# A minibinder against a resolvase/invertase-type recombinase catalytic domain-containing protein

Target sequence: MRAICFIQEVKSGDLTMRQQILICRKALRKLRWPCVQEVYAQAGTEDQPLSLRPGMADLLRAAADGEADVLIVVDAEHLHCGRPELEGLIASLLCYGIHTFGVKCGWIEPGGRHWMALPNYDSEV

Starting binder, 66 residues: SPEEEFEKYQEEVIKKGWKELNEWLKKYKNASKEDKEKVYNEYKKKVKKARDEYNRVKEEYEKAVA

Predicted structure:
């Protein structure tokens, strides 16, 4: 799968930007998924609506051009947004054939309840 | 209350932002190869303006509750 990483930096989060990058790259190496783009949003932007954050337009442009198959994040919570925004993003990406994968939680799918029922919430990738 | 007004503002920005993003994606996908970069750059400028306005309103909210 051709992967795009989206990394949200926060000042007081559990992971730095560098740590998130390394976690995602390690996972992609184990999965043998080529990384075609890494997209970053700097600290201070995590309070912005997801559609307005730095890098979101780049992510969705790549989706519209058919350049990717998967969005990878460390965990669903590392997008630092509410559930309605997360579900909106996942549903939008699926319209372009892009699935969402969390290194720590596995596949993230629309409908939340189904996703929460999946056993793979801790990926050892 | 200032908190309720800001939360309502946030919900409106989220809804409008997704609507405009989806409209732009349709425009971008349908644009000619020669026009795609222009369409993308115009959208990025629009997003920057919306982001700056959001940050301004949030800053005013934070002053009001501080």
């Amino acid at each position: 799968m051709r992967a795009i990483c989206f990394i949200q930096e926060v000042k007081s989060g559990d992971l730095t930007m560098r740590q998130q990058i390394l976690i995602c790259r390690k996972a992609l190496r184990k999965l043998r998924w080529p990384c075609v783009q890494e997209v970053y949003a700097q600290a201070g932007t995590e309070d912005q609506p997801l559609s307005l954050r730095p890098g979101m337009a780049d992510l969705l442009r790549a989706a519209a051009d058919g350049e990717a198959d998967v969005l990878i994040v460390v965990d669903a919570e590392h997008l630092h947004c509410g559930r309605p925004e997360l579900e909106g993003l996942i549903a939008s990406l699926l319209c372009y054939g892009i699935h969402t994968f969390g290194v720590k939680c596995g596949w993230i799918e629309p409908g939340g309840r189904h996703w929460m029922a999946l056993p793979n919430y801790d990926s050892e990738v | 209350s200032p908190e309720e007004e800001f939360e309502k503002y946030q919900e409106e920005v989220i809804k409008k932002g997704w609507k405009e993003l989806n409209e732009w994606l349709k425009k971008y996908k349908n644009a000619s190869k020669e026009d795609k970069e222009k369409v993308y750059n115009e959208y990025k400028k629009k997003v920057k303006k919306a982001r700056d306005e959001y940050n301004r309103v949030k800053e005013e909210y934070e002053k009001a509750v501080a």

The site comprised the target's loop and helix residues from D47 to D65, together with a helical face bearing E85, G88, L89, S92 and Y96. The binder met this mix of hydrophobic and polar groups with two helices. Nothing was measured in the lab: all structures were predicted, and each outcome was judged from the computed interface. Mutations always refer to the binder, and the working design means the best one so far.

1. W18Y/R51E changed both helices. Binder W18 had rested on target L50, G88 and L89, while R51 had touched target Q48 and P54 and hydrogen-bonded to the L52 backbone. Under these mutations, predicted binding was worse. No reliable pose emerged, and either the smaller ring or the reversed charge could have been responsible.

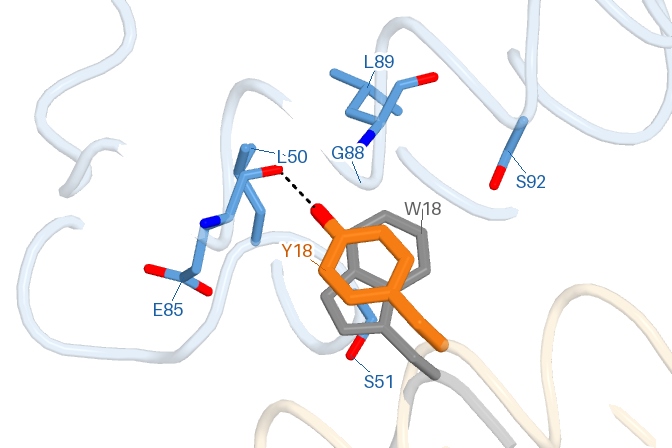
W18Y near target L50, G88 and L89, with the old side chain gray, the new one orange and target residues blue. Throughout, dashed lines are the polar contacts of just the one model drawn; the discussion ignores those that don't recur across predictions.

2. Y54K replaced a helix 2 tyrosine that lay against target Q48 and P49 and hydrogen-bonded to the D47 backbone. When it was introduced into the working design, modelled binding was greatly weakened. The binder's placement became uncertain, probably because a flexible lysine could not reproduce a flat ring with a precisely held hydroxyl.

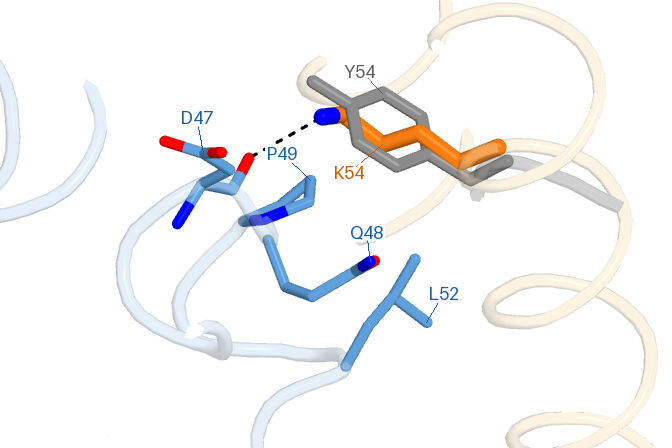
Y54K beside target D47, Q48, P49 and L52.

3. Y28K removed a helix 1 ring that contacted target R61, A64 and D65 and hydrogen-bonded to D65. Per the run, it appeared to compromise predicted binding. There was no dependable pose, but lysine plausibly gave up ring packing while bringing positive charge close to target R61.

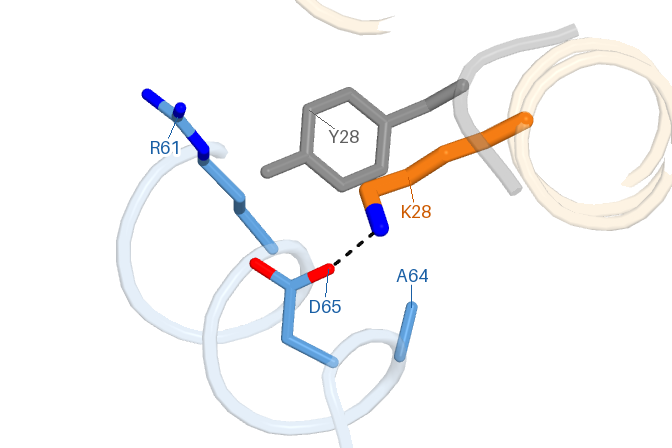
Y28K beside target R61, A64 and D65.

4. L25F enlarged a helix 1 leucine that touched target L60 and Y96. In our computational screen, it was predicted to leave binding about the same, and it was not kept. F25 retained target Y96 and traded L60 for A64, while binder Y40 stopped packing against target D58. The ring seemed to rearrange contacts without a net gain.

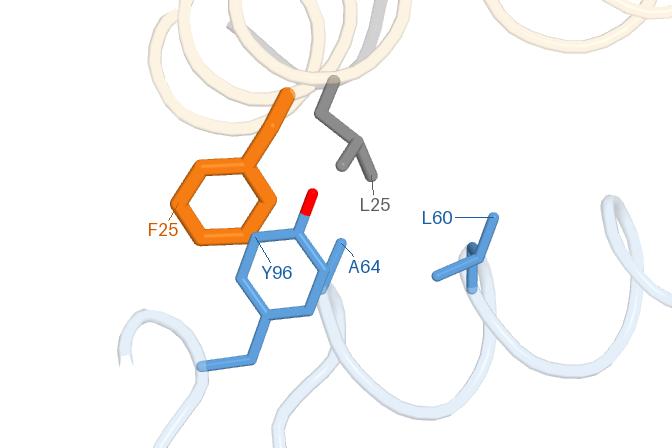
L25F among target L60, A64 and Y96.

5. K36E reversed the charge of a helix 2 lysine that only grazed target D65. Under K36E, predicted binding was far worse, and the complex could not be modelled with confidence. Repulsion from target D65 was a likely cause, since charges can interact without close packing.

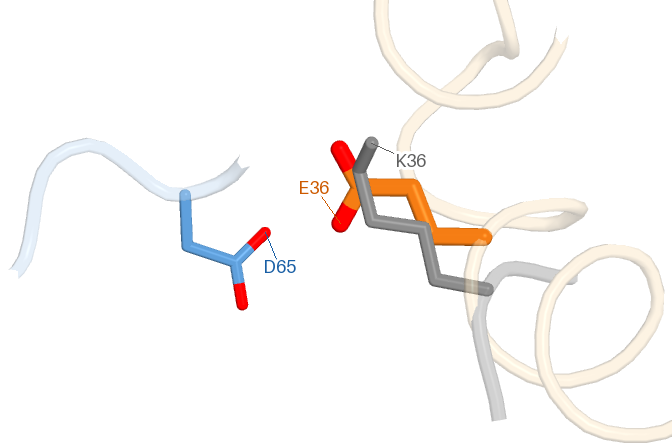
K36E near target D65.

6. W18L/Y28H altered two helix 1 aromatics, the first on target L50, G88 and L89, the second on target R61, A64 and D65. With both introduced, computed binding was much weaker and no trustworthy pose remained. The smaller side chains presumably covered less surface, though their effects could not be separated.

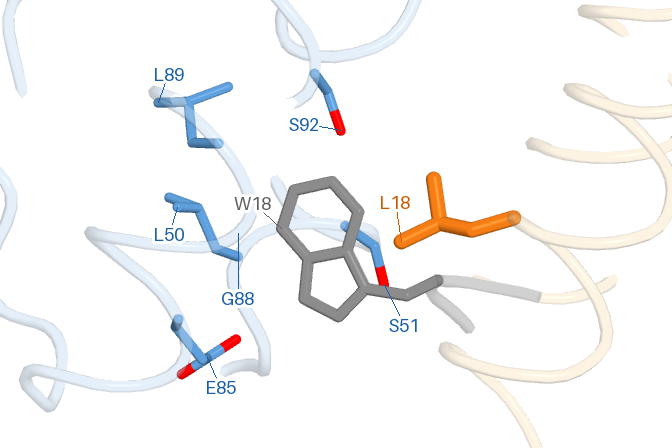
W18L, laid onto the earlier design's pose, near target L50, G88 and L89.

7. L25A/K49E trimmed the leucine touching target L60 and Y96 and reversed a helix 2 charge that had no consistent target contact. Per the run, the pair appeared to boost predicted binding, and both entered the working design. A25 still touched target Y96, E49 had no stable partner, and binder K36 gained a salt bridge to target D65. Less bulk or a more negative binder may have helped, but neither mutation was tested alone.

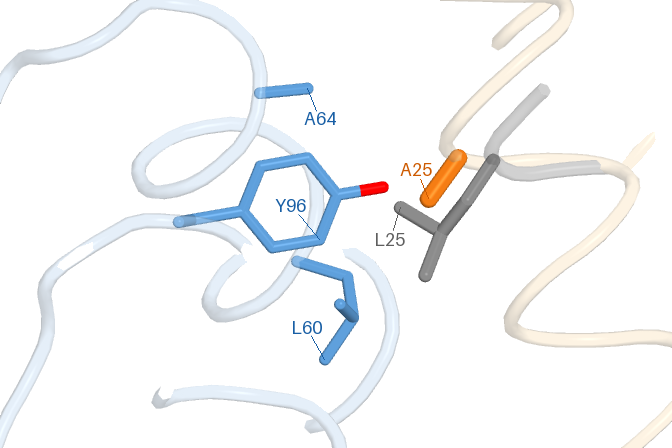
L25A among target L60, A64 and Y96.

8. Y28S/R51H replaced the tyrosine that by then hydrogen-bonded to target R61 and D65, and the arginine reaching target Q48, L52 and P54. Our screen predicted that the pair would weaken binding severely. The pose was unreliable, but both replacements were probably too short to preserve the original hydrogen bonds.

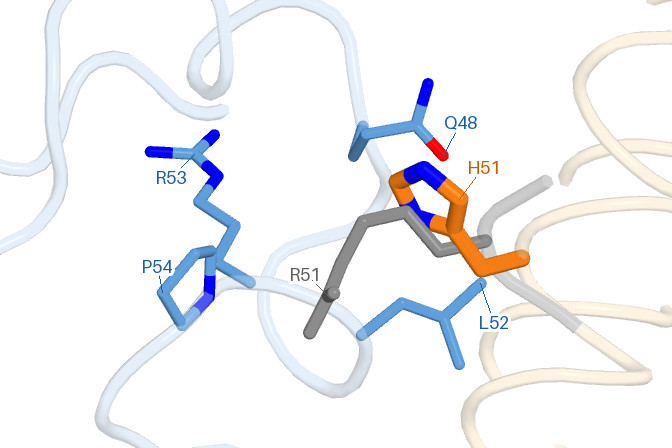
R51H beside target Q48, L52, R53 and P54.

9. Y28K was tried again, now alongside L25A/K49E, where the tyrosine lay against target R61, A64 and D65 and hydrogen-bonded to both charged residues. Under this mutation, predicted binding was far worse, with no convincing pose. Losses in two backgrounds suggested that a possible charge pair with target D65 was a poor exchange for the ring and its hydroxyl.

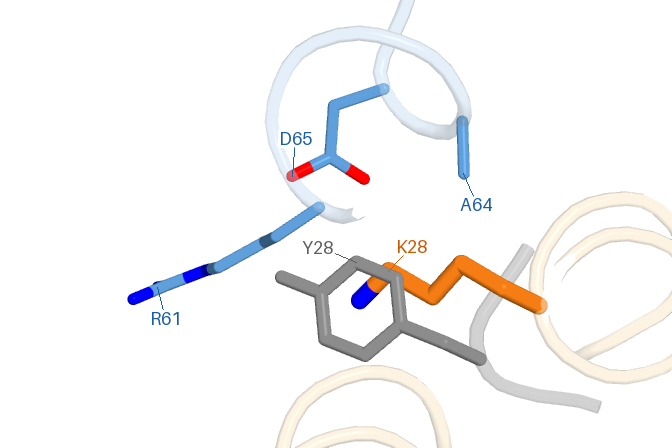
Y28K with target R61, A64 and D65.

10. N55D put a negative charge on a helix 2 residue that only brushed target Q48. When it was introduced, modelled binding improved, and it was carried forward. D55 hydrogen-bonded to target Q48, and binder W18 gained contact with target S92. Asparagine had also bonded to that glutamine in the starting model, so the carboxylate may simply have been a firmer acceptor of similar size.

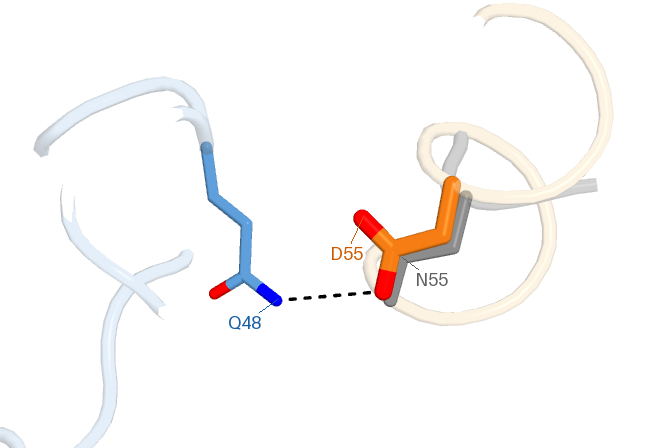
N55D beside target Q48.

11. D55Y exchanged that aspartate, with its hydrogen bond to target Q48, for a large aromatic. Per the run, it appeared to compromise predicted binding badly. Y55 packed against and hydrogen-bonded to both target D47 and Q48, while binder Y54 lost its packing on target Q48. Competition between the neighboring rings was possible, but the contacts did not explain so large a drop.

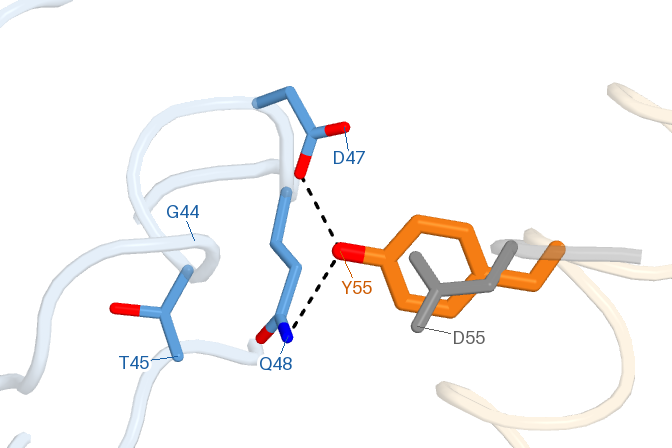
D55Y near target G44, T45, D47 and Q48.

12. N22R lengthened a helix 1 residue that hydrogen-bonded to target S92. In our computational screen, it was predicted to weaken binding sharply. R22 kept that bond and added packing there, but binder L21 left target S51, A25 left target L60, and K36 lost its salt bridge to target D65. Making room for arginine may have shifted the binder across the site.

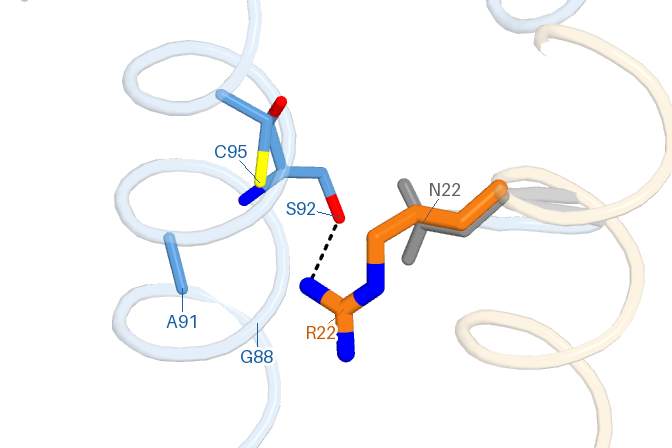
N22R near target G88, A91, S92 and C95.

13. G17H/W18F changed adjacent helix 1 residues: a glycine in marginal contact with target S51, and the tryptophan spanning target L50, S51, G88, L89 and S92. Under the pair, computed binding was far worse, and the binder could not be placed reliably. Crowding by histidine, loss of the broad indole surface, or both could have accounted for this.

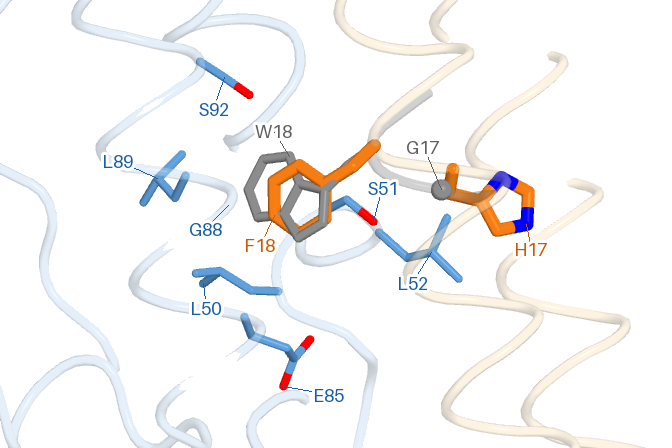
G17H/W18F near target L50, S51, G88, L89 and S92.

14. L21I moved the branch point of a helix 1 side chain resting on target S51 and L60. Its introduction weakened predicted binding. I21 kept both contacts, and binder Y40 gained a hydrogen bond to the target D58 backbone. However, the binder lost the N22 bond to target S92, A25 packing on target L60 and the K36 bridge to target D65. Branching nearer the backbone may have changed how the helix sat.

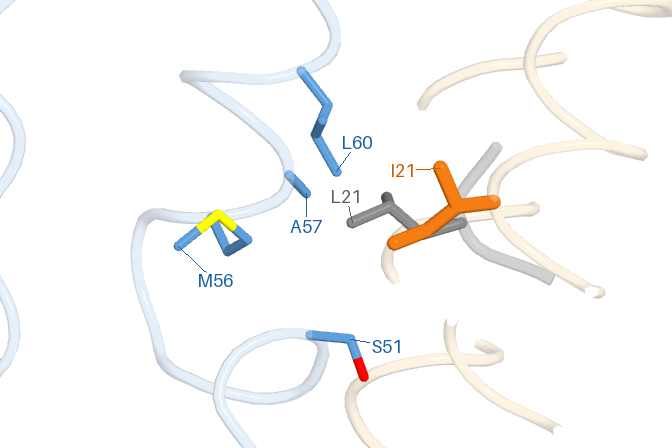
L21I among target S51, M56, A57 and L60.

15. A25V/K36Y enlarged the alanine on target L60 and replaced the lysine paired with target D65. Per the run, the combination appeared to compromise modelled binding heavily, leaving the pose in doubt. Valine's branching or the loss of positive charge may have mattered. Size alone at binder position 25 seemed less likely, as phenylalanine had been tolerated earlier.

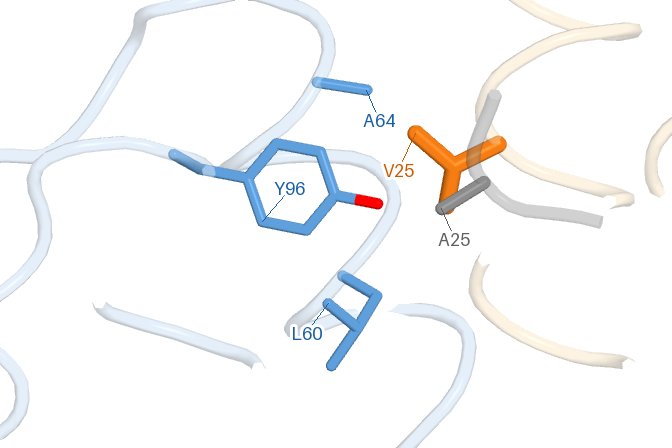
A25V among target L60, A64 and Y96.

16. G17L added a side chain to the glycine that scarcely reached target S51. The screen predicted a large loss of binding. L17 touched target P49 and L52, but binder V13, W18 and L21 lost contact with target P49, L50 and S51, respectively. Leucine probably acted as a wedge where glycine had allowed a close approach.

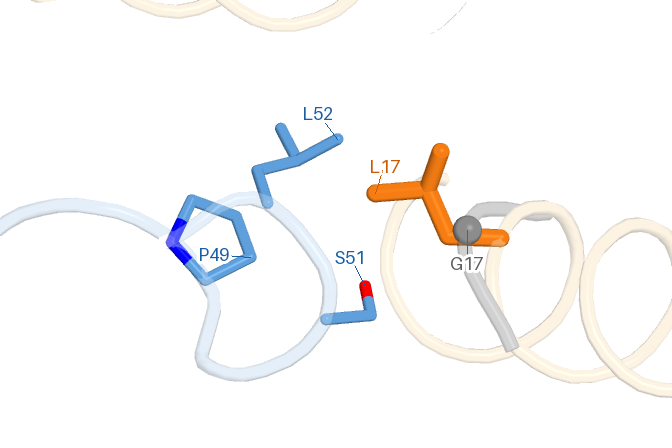
G17L beside target P49, S51 and L52.

17. W24F shrank a helix 1 aromatic that lay against target L60 and R61. Under W24F, predicted binding was better, and the mutation was kept. F24 touched target A57 instead. Binder I14 gained contact with target P49, L21 reached target M56, and W18 traded target S92 for E85. The smaller ring may have let helix 1 settle more snugly.

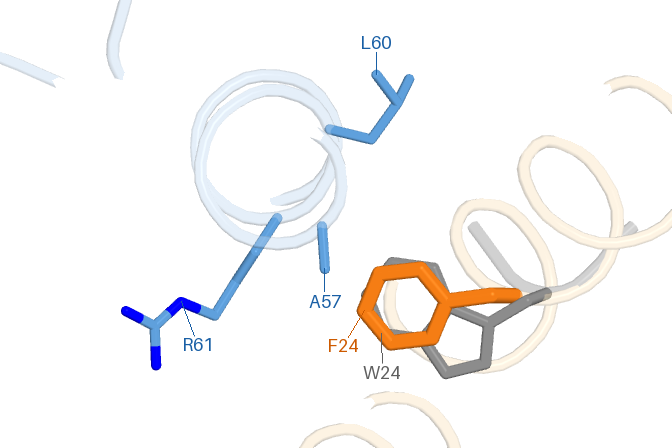
W24F beside target A57, L60 and R61.

The best design carried W24F/L25A/K49E/N55D. It had a confidently modelled interface and was predicted to bind far better than the start.

Final binder: SPEEEFEKYQEEVIKKGWKELNEFAKKYKNASKEDKEKVYNEYKKKVKEARDEYDRVKEEYEKAVA

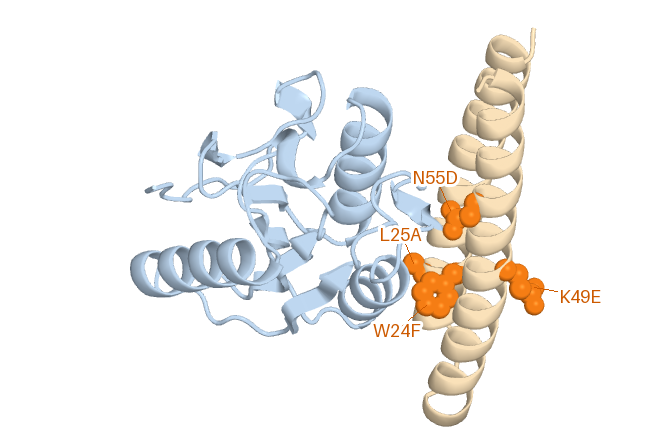
The final complex, with the target pale blue, the binder pale orange and side chains that differ from the start as orange spheres.

On binder helix 1, the predictions favored a hydrophobic face, with tryptophan at 18 across target L50, G88 and L89, leucine at 21 against target M56 and L60, and tyrosine at 28 beside target R61 and D65. Around these they preferred limited bulk: glycine at 17, asparagine at 22 and phenylalanine rather than tryptophan at 24. The evidence for W18 and A25 came only from paired mutations.

On helix 2, they favored hydrogen bonds to the target's D47 to L52 stretch, through tyrosine at 54, aspartate at 55 and, less certainly, arginine at 51. Binder Y40, Y43, V47, A50 and K58 also lined the interface but were never varied. The predictions argued against an acidic residue at 36 near target D65, lysine in place of Y28 or Y54, isoleucine at 21, and larger side chains at 17, 22 or 55, which made new contacts while costing other residues theirs.